# Recognition of a SnoaL-like protein by a nanobody

The starting design is a 120-residue nanobody (VHH) with no well-defined position on its target, a SnoaL-like protein from *Kangsaoukella pontilimi*. The target sequence may cover just one domain. All structures and binding effects here are computed, not measured.

Target: MPLFFQRLAENHLAGDLNAVLACYAHPLVVYEPTGILIHKTPEDSARRLAERLISLRSGGAVAVKTRLEKTGPVLNKRQPYDVTKTYLDDRHSPVGESRLRYFCRSDTDQIRVELIEILQSFRMDIYPTASVASH

Starting nanobody: QVQLQESGGGLVQPGGSLRLSCAASGLTSSLYAMSWYRQAPGKERELVATTLSNSDYTQYADSVKGRFTISRDNAKNTVSLQMNSLKPEDTAVYYCNLLPLLSRRGEDYWGQGTQVTVSS

Backbone model:
């Protein structure tokens, strides 16, 4: 599972949205701080992934590291995974971070994300410079 | 075989305006990002502005916010950069970039660049 989320995040940042979408089941429900979004089709998800990608690249992100913080119990054939993404610039300095809970199907041989909860939206202001982030 | 053609560069006095244009041909996808980058002599290439083909989302470098405006014409697969209140530090080669967002490889495409020179 750690490799799955690392690969998912890397494919997103590289702009390979088809690789990301291949891991999503639709309709996909996304819980954001502003409300609940339903991505009825892969195109709905692609649009949102593209918006986040532009924001990441504008912030200087060229690499990402993921950390699997927590794995929850299987409920209703879904298992939650809490993942922290740390984004790095070309000097390997942190430029932003997000934290998500992925609900993956537990009853298939293919890992499929069915629901996403945004635990902490991407925040570039945590790392305005590497020196500030180190305090 | 995506091909990008930039136009609109030139020499302008400080405080002046220019409009860059970039036309894409050979594009088969309706979802892509088009961006302007610039590179001044001795400096790294930097992002100036980005827009998506299918939303109102835009992003600007802090140094150009309020002075530059990116716009697109999806029927012609063209993006433009209106550059107002130009400063000598805006002097650079400006490059059009296109990233197809539903391609297999995630490779982006680059134009050959157009020179913008802001000088008294």

Residues are numbered sequentially along each chain, not by an antibody scheme. Each variant is built on and compared with the current lead, initially the starting design.

## The CDR2 and CDR3 loops

The first edit is Leu52→Thr in the binder's CDR2, where the unsettled pose leaves leucine without known partners. Binding is expected to decrease. The variant has no reliable placement either, so contacts cannot explain the loss, and Leu52 stays.

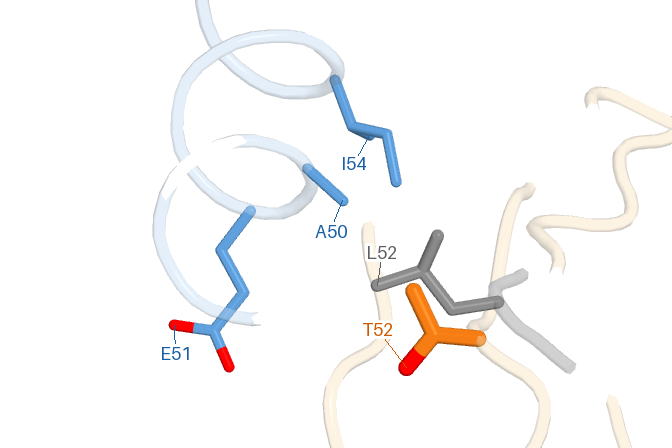
Leu52→Thr near target Ala50, Glu51 and Ile54, with the old side chain gray, the new one orange and target residues blue. Dashes in these pictures mark polar contacts in a single prediction; only those that persist from model to model count as bonds in the text.

Thr50→Ile replaces another CDR2 residue with no assignable contacts. This sequence is predicted to bind more loosely and is dropped. Its pose remains uncertain, giving no clue why trading a hydroxyl for hydrocarbon is unhelpful.

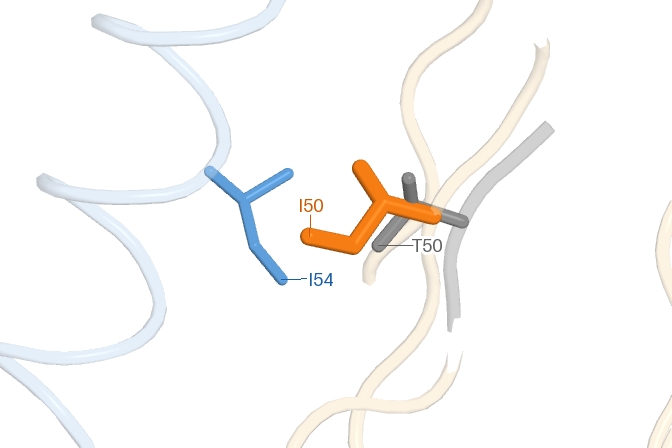
Thr50→Ile near target Ile54.

Ser55→His + Leu102→Ser changes CDR2 and CDR3 together, again at positions with unknown partners. Predicted affinity falls. No dependable pose emerges, the two effects cannot be separated, and neither edit is kept.

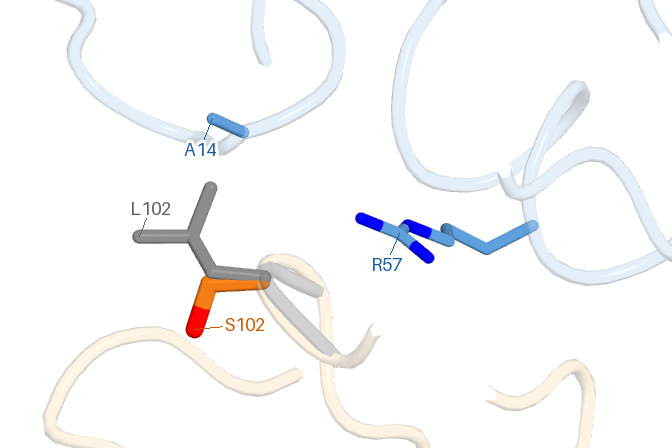
Leu102→Ser near target Ala14 and Arg57, with the old binder laid onto the new pose.

Tyr57→Ser removes a CDR2 aromatic ring whose contacts are undefined. The edit should make binding weaker, so tyrosine is retained. With the complex still unresolved, the cause is unclear.

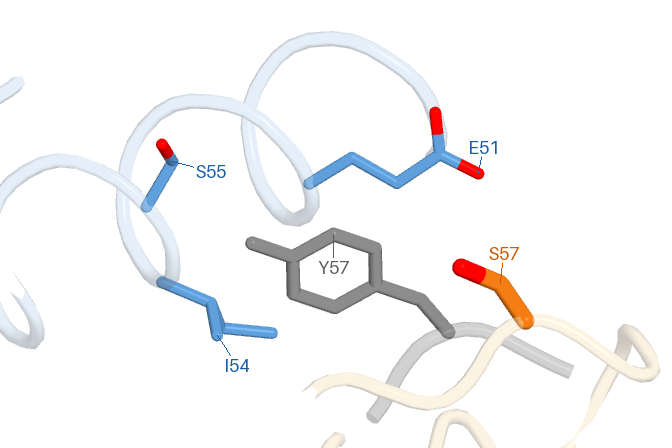
Tyr57→Ser near target Glu51, Ile54 and Ser55.

Asn54→Ser + Leu99→Lys shortens a CDR2 side chain and adds a charge to CDR3, neither at an established contact. In the predictions, the pair compromises binding. It yields no trustworthy arrangement to interpret and is set aside.

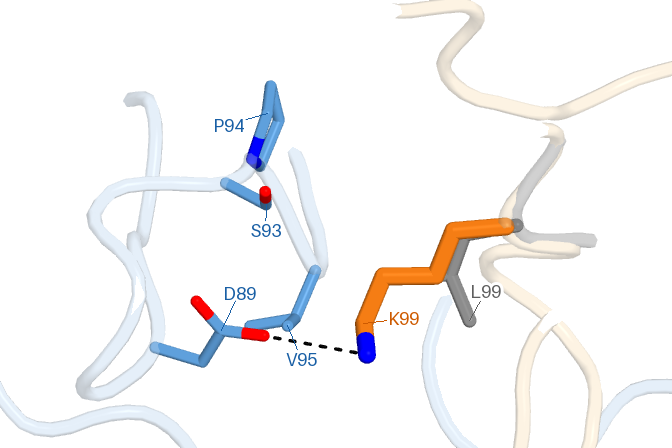
Leu99→Lys near target Asp89, Ser93, Pro94 and Val95, with the old binder laid onto the new pose.

Gly106→Pro replaces a CDR3 glycine, likewise without known partners. Carrying it, the binder is predicted to attach far more firmly, and this variant becomes the current lead. A defined pose appears, with Pro106 against the target's loop residues Gly15 and Asp16. Glycine allows many backbone conformations and proline few, so the edit may hold CDR3 in a shape that fits, while its ring supplies a compact contact surface.

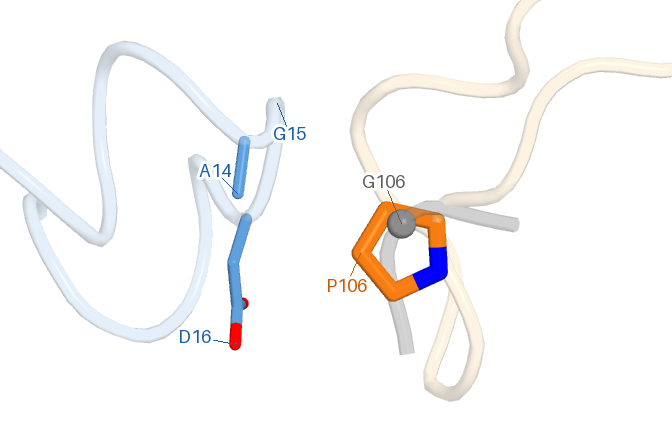
Gly106→Pro near target Ala14, Gly15 and Asp16.

Leu99→Val + Pro106→Tyr alters that proline along with a leucine that grazes target Ala14, Leu53 and Arg57. Binding is expected to decrease sharply, and the current lead stands. The pose becomes uncertain again. Losing proline's restraint is a plausible cause, though the shorter side chain at 99 may contribute.

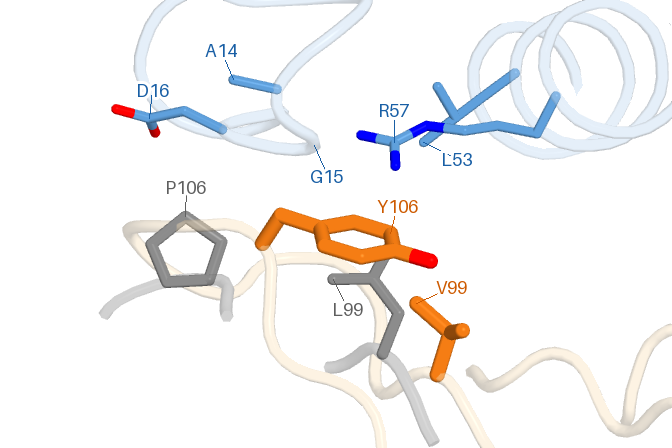
Leu99→Val + Pro106→Tyr near target Ala14, Gly15, Asp16, Leu53 and Arg57.

## CDR2 around the target's Glu51

Tyr57→Val replaces a binder ring that now rests on Glu51 and Ile54 of a target helix. The sequence is predicted to bind more tightly and becomes the current lead. Valine touches only Glu51, and the binder's Ser55 gains close contact with that same glutamate. A compact side chain may let the loop settle better. Smallness alone seems insufficient, since serine at 57 fares poorly, albeit in a design lacking Pro106.

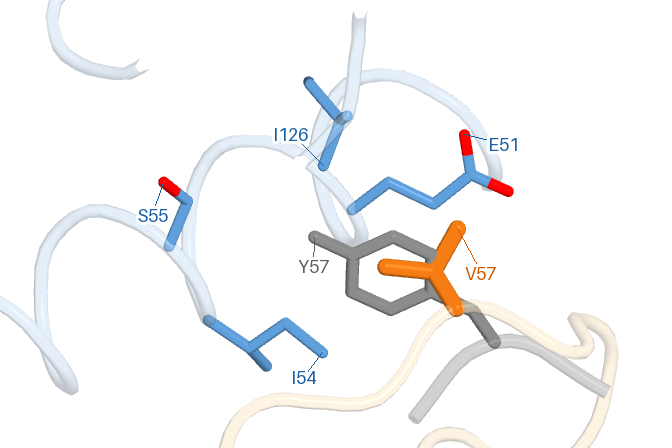
Tyr57→Val near target Glu51, Ile54, Ser55 and Ile126.

Ser55→Arg replaces the binder serine that lies against target Glu51 and hydrogen-bonds to it. Predicted affinity falls steeply, and the edit is rejected. Arginine forms a salt bridge with Glu51 but also presses against the target's positively charged Arg47. Elsewhere, binder Leu31 loses target Ala50, and binder Glu44, in the framework, loses its salt bridge to target Arg91. Repulsion and bulk probably outweigh the new ion pair.

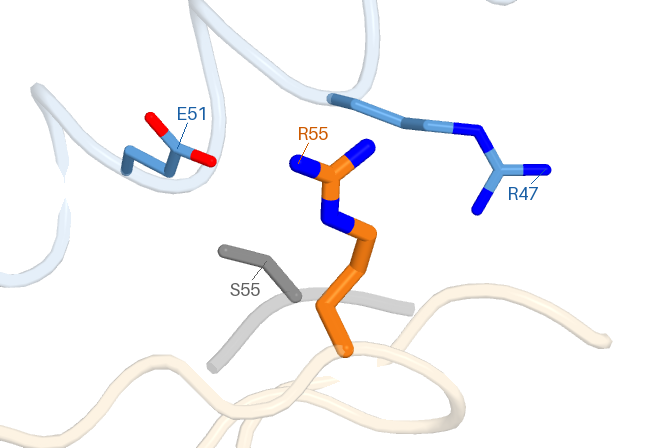
Ser55→Arg near target Arg47 and Glu51.

Ser55→His, this time alone, replaces the same hydrogen-bonding serine. It should make binding weaker, so serine stays. Histidine keeps a hydrogen bond to Glu51 and reaches Arg47, while the Glu44–Arg91 bridge is again lost. Because a mostly neutral ring also does poorly, size seems to matter here as well as charge.

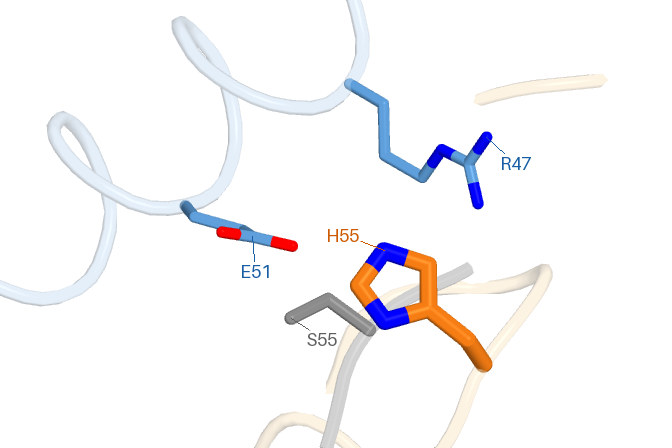
Ser55→His near target Arg47 and Glu51.

## CDR3 beside the target's Arg57 and Asn18

Leu99→Glu puts an acid where the binder's leucine leans on target Arg57. The edit is predicted to compromise binding and is not kept. Glu99 does form a salt bridge with Arg57, but binder Leu47 loses target Ser58, binder Leu101 loses target Gly15, and the Glu44–Arg91 bridge disappears. The binder's Asp108 already pairs with Arg57 in the current lead, so another acid may add little while disturbing the packing.

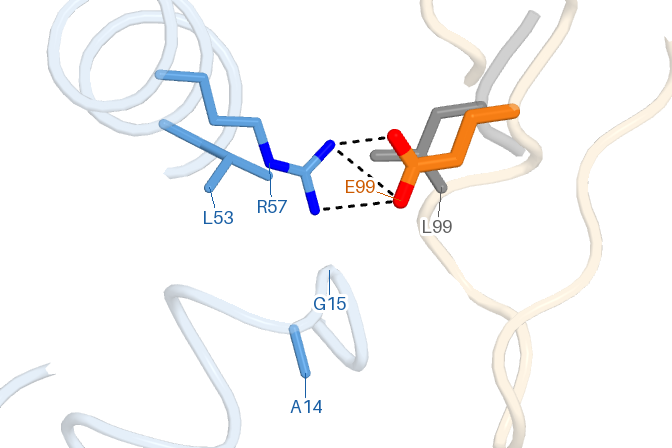
Leu99→Glu near target Ala14, Gly15, Leu53 and Arg57.

Ser103→Pro changes a CDR3 residue that only brushes target Asn18. Carrying it, the binder is expected to attach less firmly, and serine is retained. Proline makes the same glancing contact, so the interface offers no explanation. Restricting the backbone may help only where it favors a useful conformation.

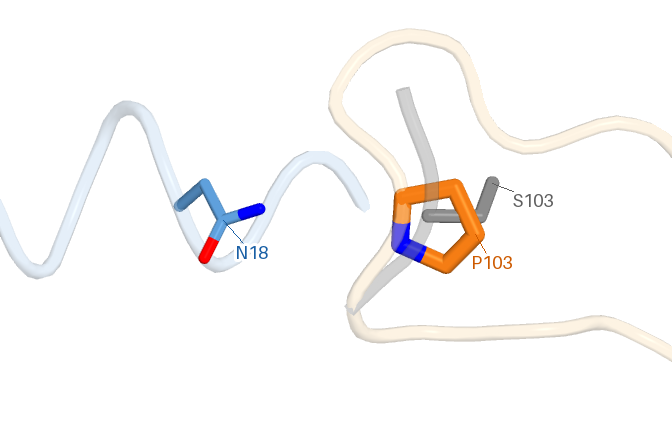
Ser103→Pro near target Asn18.

## The helix face and its surroundings

Leu52→Ile rearranges a binder side chain nestled against target Ala50, Glu51 and Ile54. Binding is expected to decrease greatly, leaving the current lead in place. The variant has no dependable pose. Isoleucine matches leucine in size but branches next to the backbone, as does the threonine tried earlier, which suggests that this spot selects for shape.

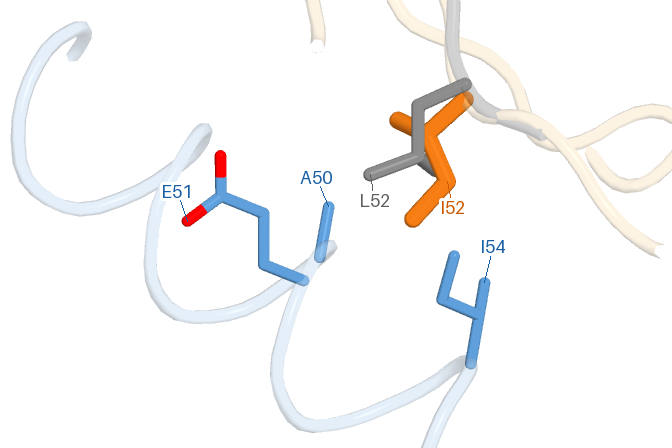
Leu52→Ile near target Ala50, Glu51 and Ile54, with the variant laid onto the earlier design's pose.

Leu52→Pro + Pro106→Leu changes that same leucine and the proline lying against target Gly15 and Asp16. The sequence is predicted to bind far more loosely and is discarded. Its placement is unreliable. Both positions appear sensitive when edited alone, so either change could be responsible.

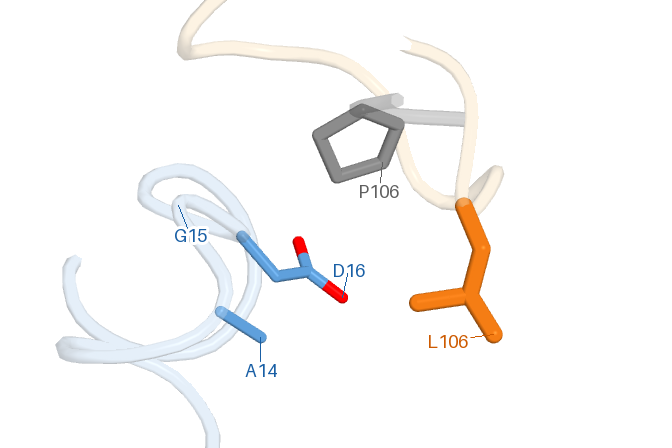
Pro106→Leu near target Ala14, Gly15 and Asp16, with the variant laid onto the earlier design's pose.

Ala33→Thr enlarges a CDR1 residue that just reaches target Ile54. Predicted affinity holds roughly level, and the edit is not adopted. Thr33 and binder Val57 both settle against Ile54, and binder Gln59 hydrogen-bonds to target Ser58. However, binder Ser55 loses its packing against Glu51 and the Glu44–Arg91 bridge goes, so gains and losses may cancel. Losing that bridge evidently need not lower predicted affinity overall.

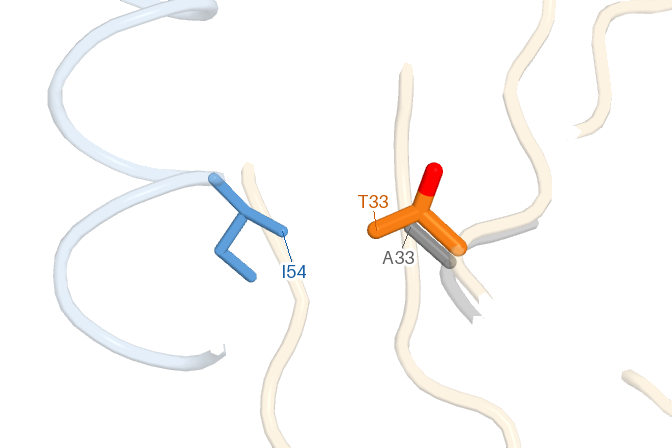
Ala33→Thr near target Ile54.

Pro106→Phe + Asp108→Asn removes both the CDR3 proline beside target Gly15 and Asp16 and the charge that pairs with target Arg57. The combination should make binding much weaker, and the current lead is unchanged. No clear pose survives. A freer backbone, a bulky ring and the loss of the salt bridge could each contribute.

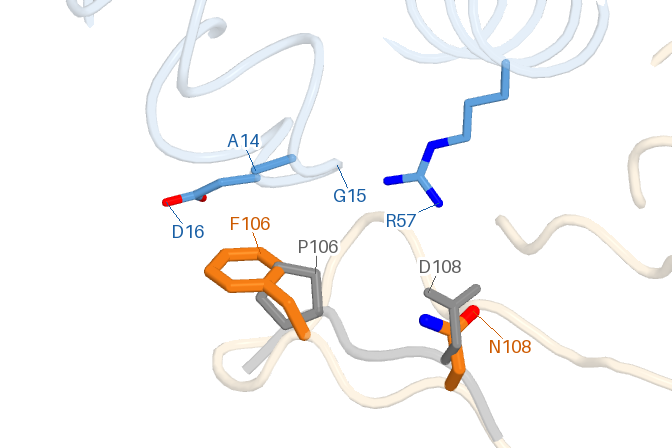
Pro106→Phe + Asp108→Asn near target Ala14, Gly15, Asp16 and Arg57.

Leu31→Phe + Arg104→Ser changes a CDR1 leucine resting on target Ala46 and Ala50, and a CDR3 arginine with no persistent partner. In the predictions, the pair boosts binding, and the variant becomes the current lead. Phe31 covers the same alanines, Ser104 makes no lasting contact, and binder Leu101 loses Ala50. A flat ring may suit the surface left open by small alanines, or shedding a positive charge may help near an arginine-bearing helix. Neither edit is tested alone, so the credit is unresolved.

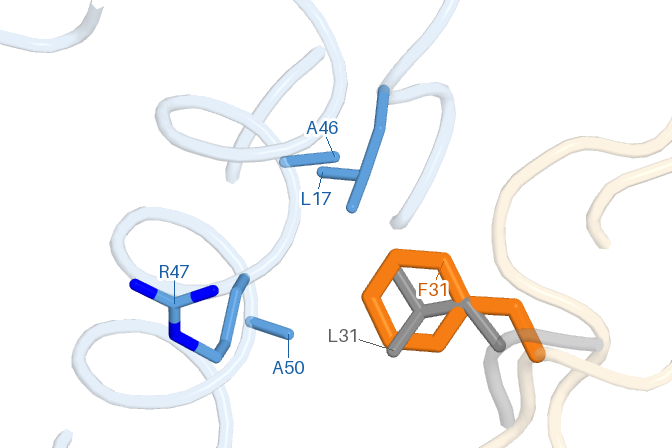
Leu31→Phe near target Leu17, Ala46, Arg47 and Ala50.

Val57→Lys puts a long, charged side chain in place of the binder valine touching target Glu51. Carrying it, the binder is expected to attach less firmly, so valine stays. Lysine lies along Glu51 and Ile54 without forming a salt bridge. Binder Gln59 gains a hydrogen bond to target Ser55, and binder Lys65 is no longer near the like charge of target Arg123. These seemingly helpful changes do not explain the result, although a preference for a compact nonpolar residue would fit every variant at 57.

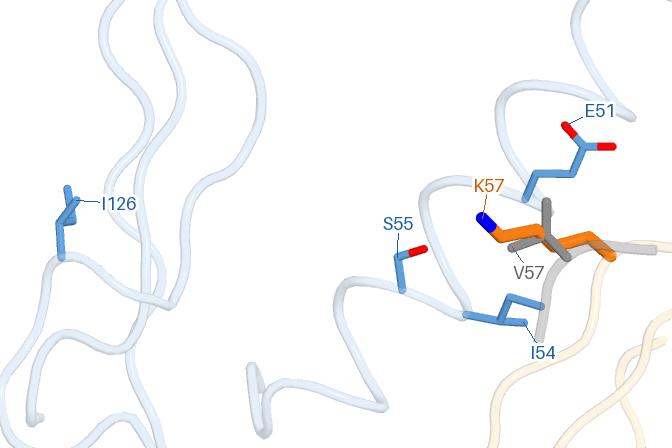
Val57→Lys near target Glu51, Ile54, Ser55 and Ile126.

## The assembled interface

The best design carries Leu31→Phe + Tyr57→Val + Arg104→Ser + Gly106→Pro. It has a well-defined modelled interface and is predicted to bind far better than the starting nanobody.

Final nanobody: QVQLQESGGGLVQPGGSLRLSCAASGLTSSFYAMSWYRQAPGKERELVATTLSNSDVTQYADSVKGRFTISRDNAKNTVSLQMNSLKPEDTAVYYCNLLPLLSSRPEDYWGQGTQVTVSS

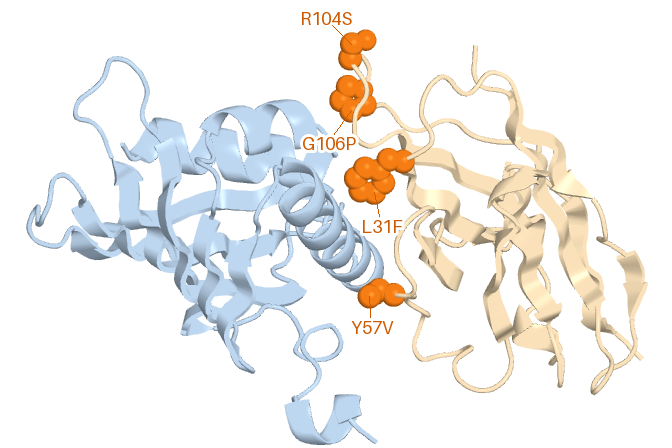
The whole final complex, with the target pale blue, the binder pale orange and the side chains that differ from the start as orange spheres.

The predictions favor a binder that covers the target's helix from Ala46 to Ser58 with largely nonpolar side chains. Binder Phe31 and Leu102 meet Ala46, Leu52 spans Ala50, Glu51 and Ile54, and Thr50, Gln59 and Leu47 continue the cover over Ile54 to Ser58. Position 52 favors leucine specifically. Beside the target's Glu51, the preference is for a small hydrogen-bonding serine at binder position 55 and a compact valine at 57.

In CDR3, the predictions favor proline at 106, the clearest single gain, resting on target Asp16 while Leu101 meets Gly15 and Leu17. Leucine is the preferred residue among those tried at 99. Asp108 supplies the salt bridge to target Arg57, though its contribution is never isolated. Like charges remain close at binder Glu44 and target Asp90, and at binder Lys65 and target Arg123, with no direct test of their cost.

The changes to avoid are branching next to the backbone at 52, bulk at 55, proline at 103 and replacement of Pro106. The predictions also disfavor charges added at 55, 57 or 99, even where a new salt bridge forms.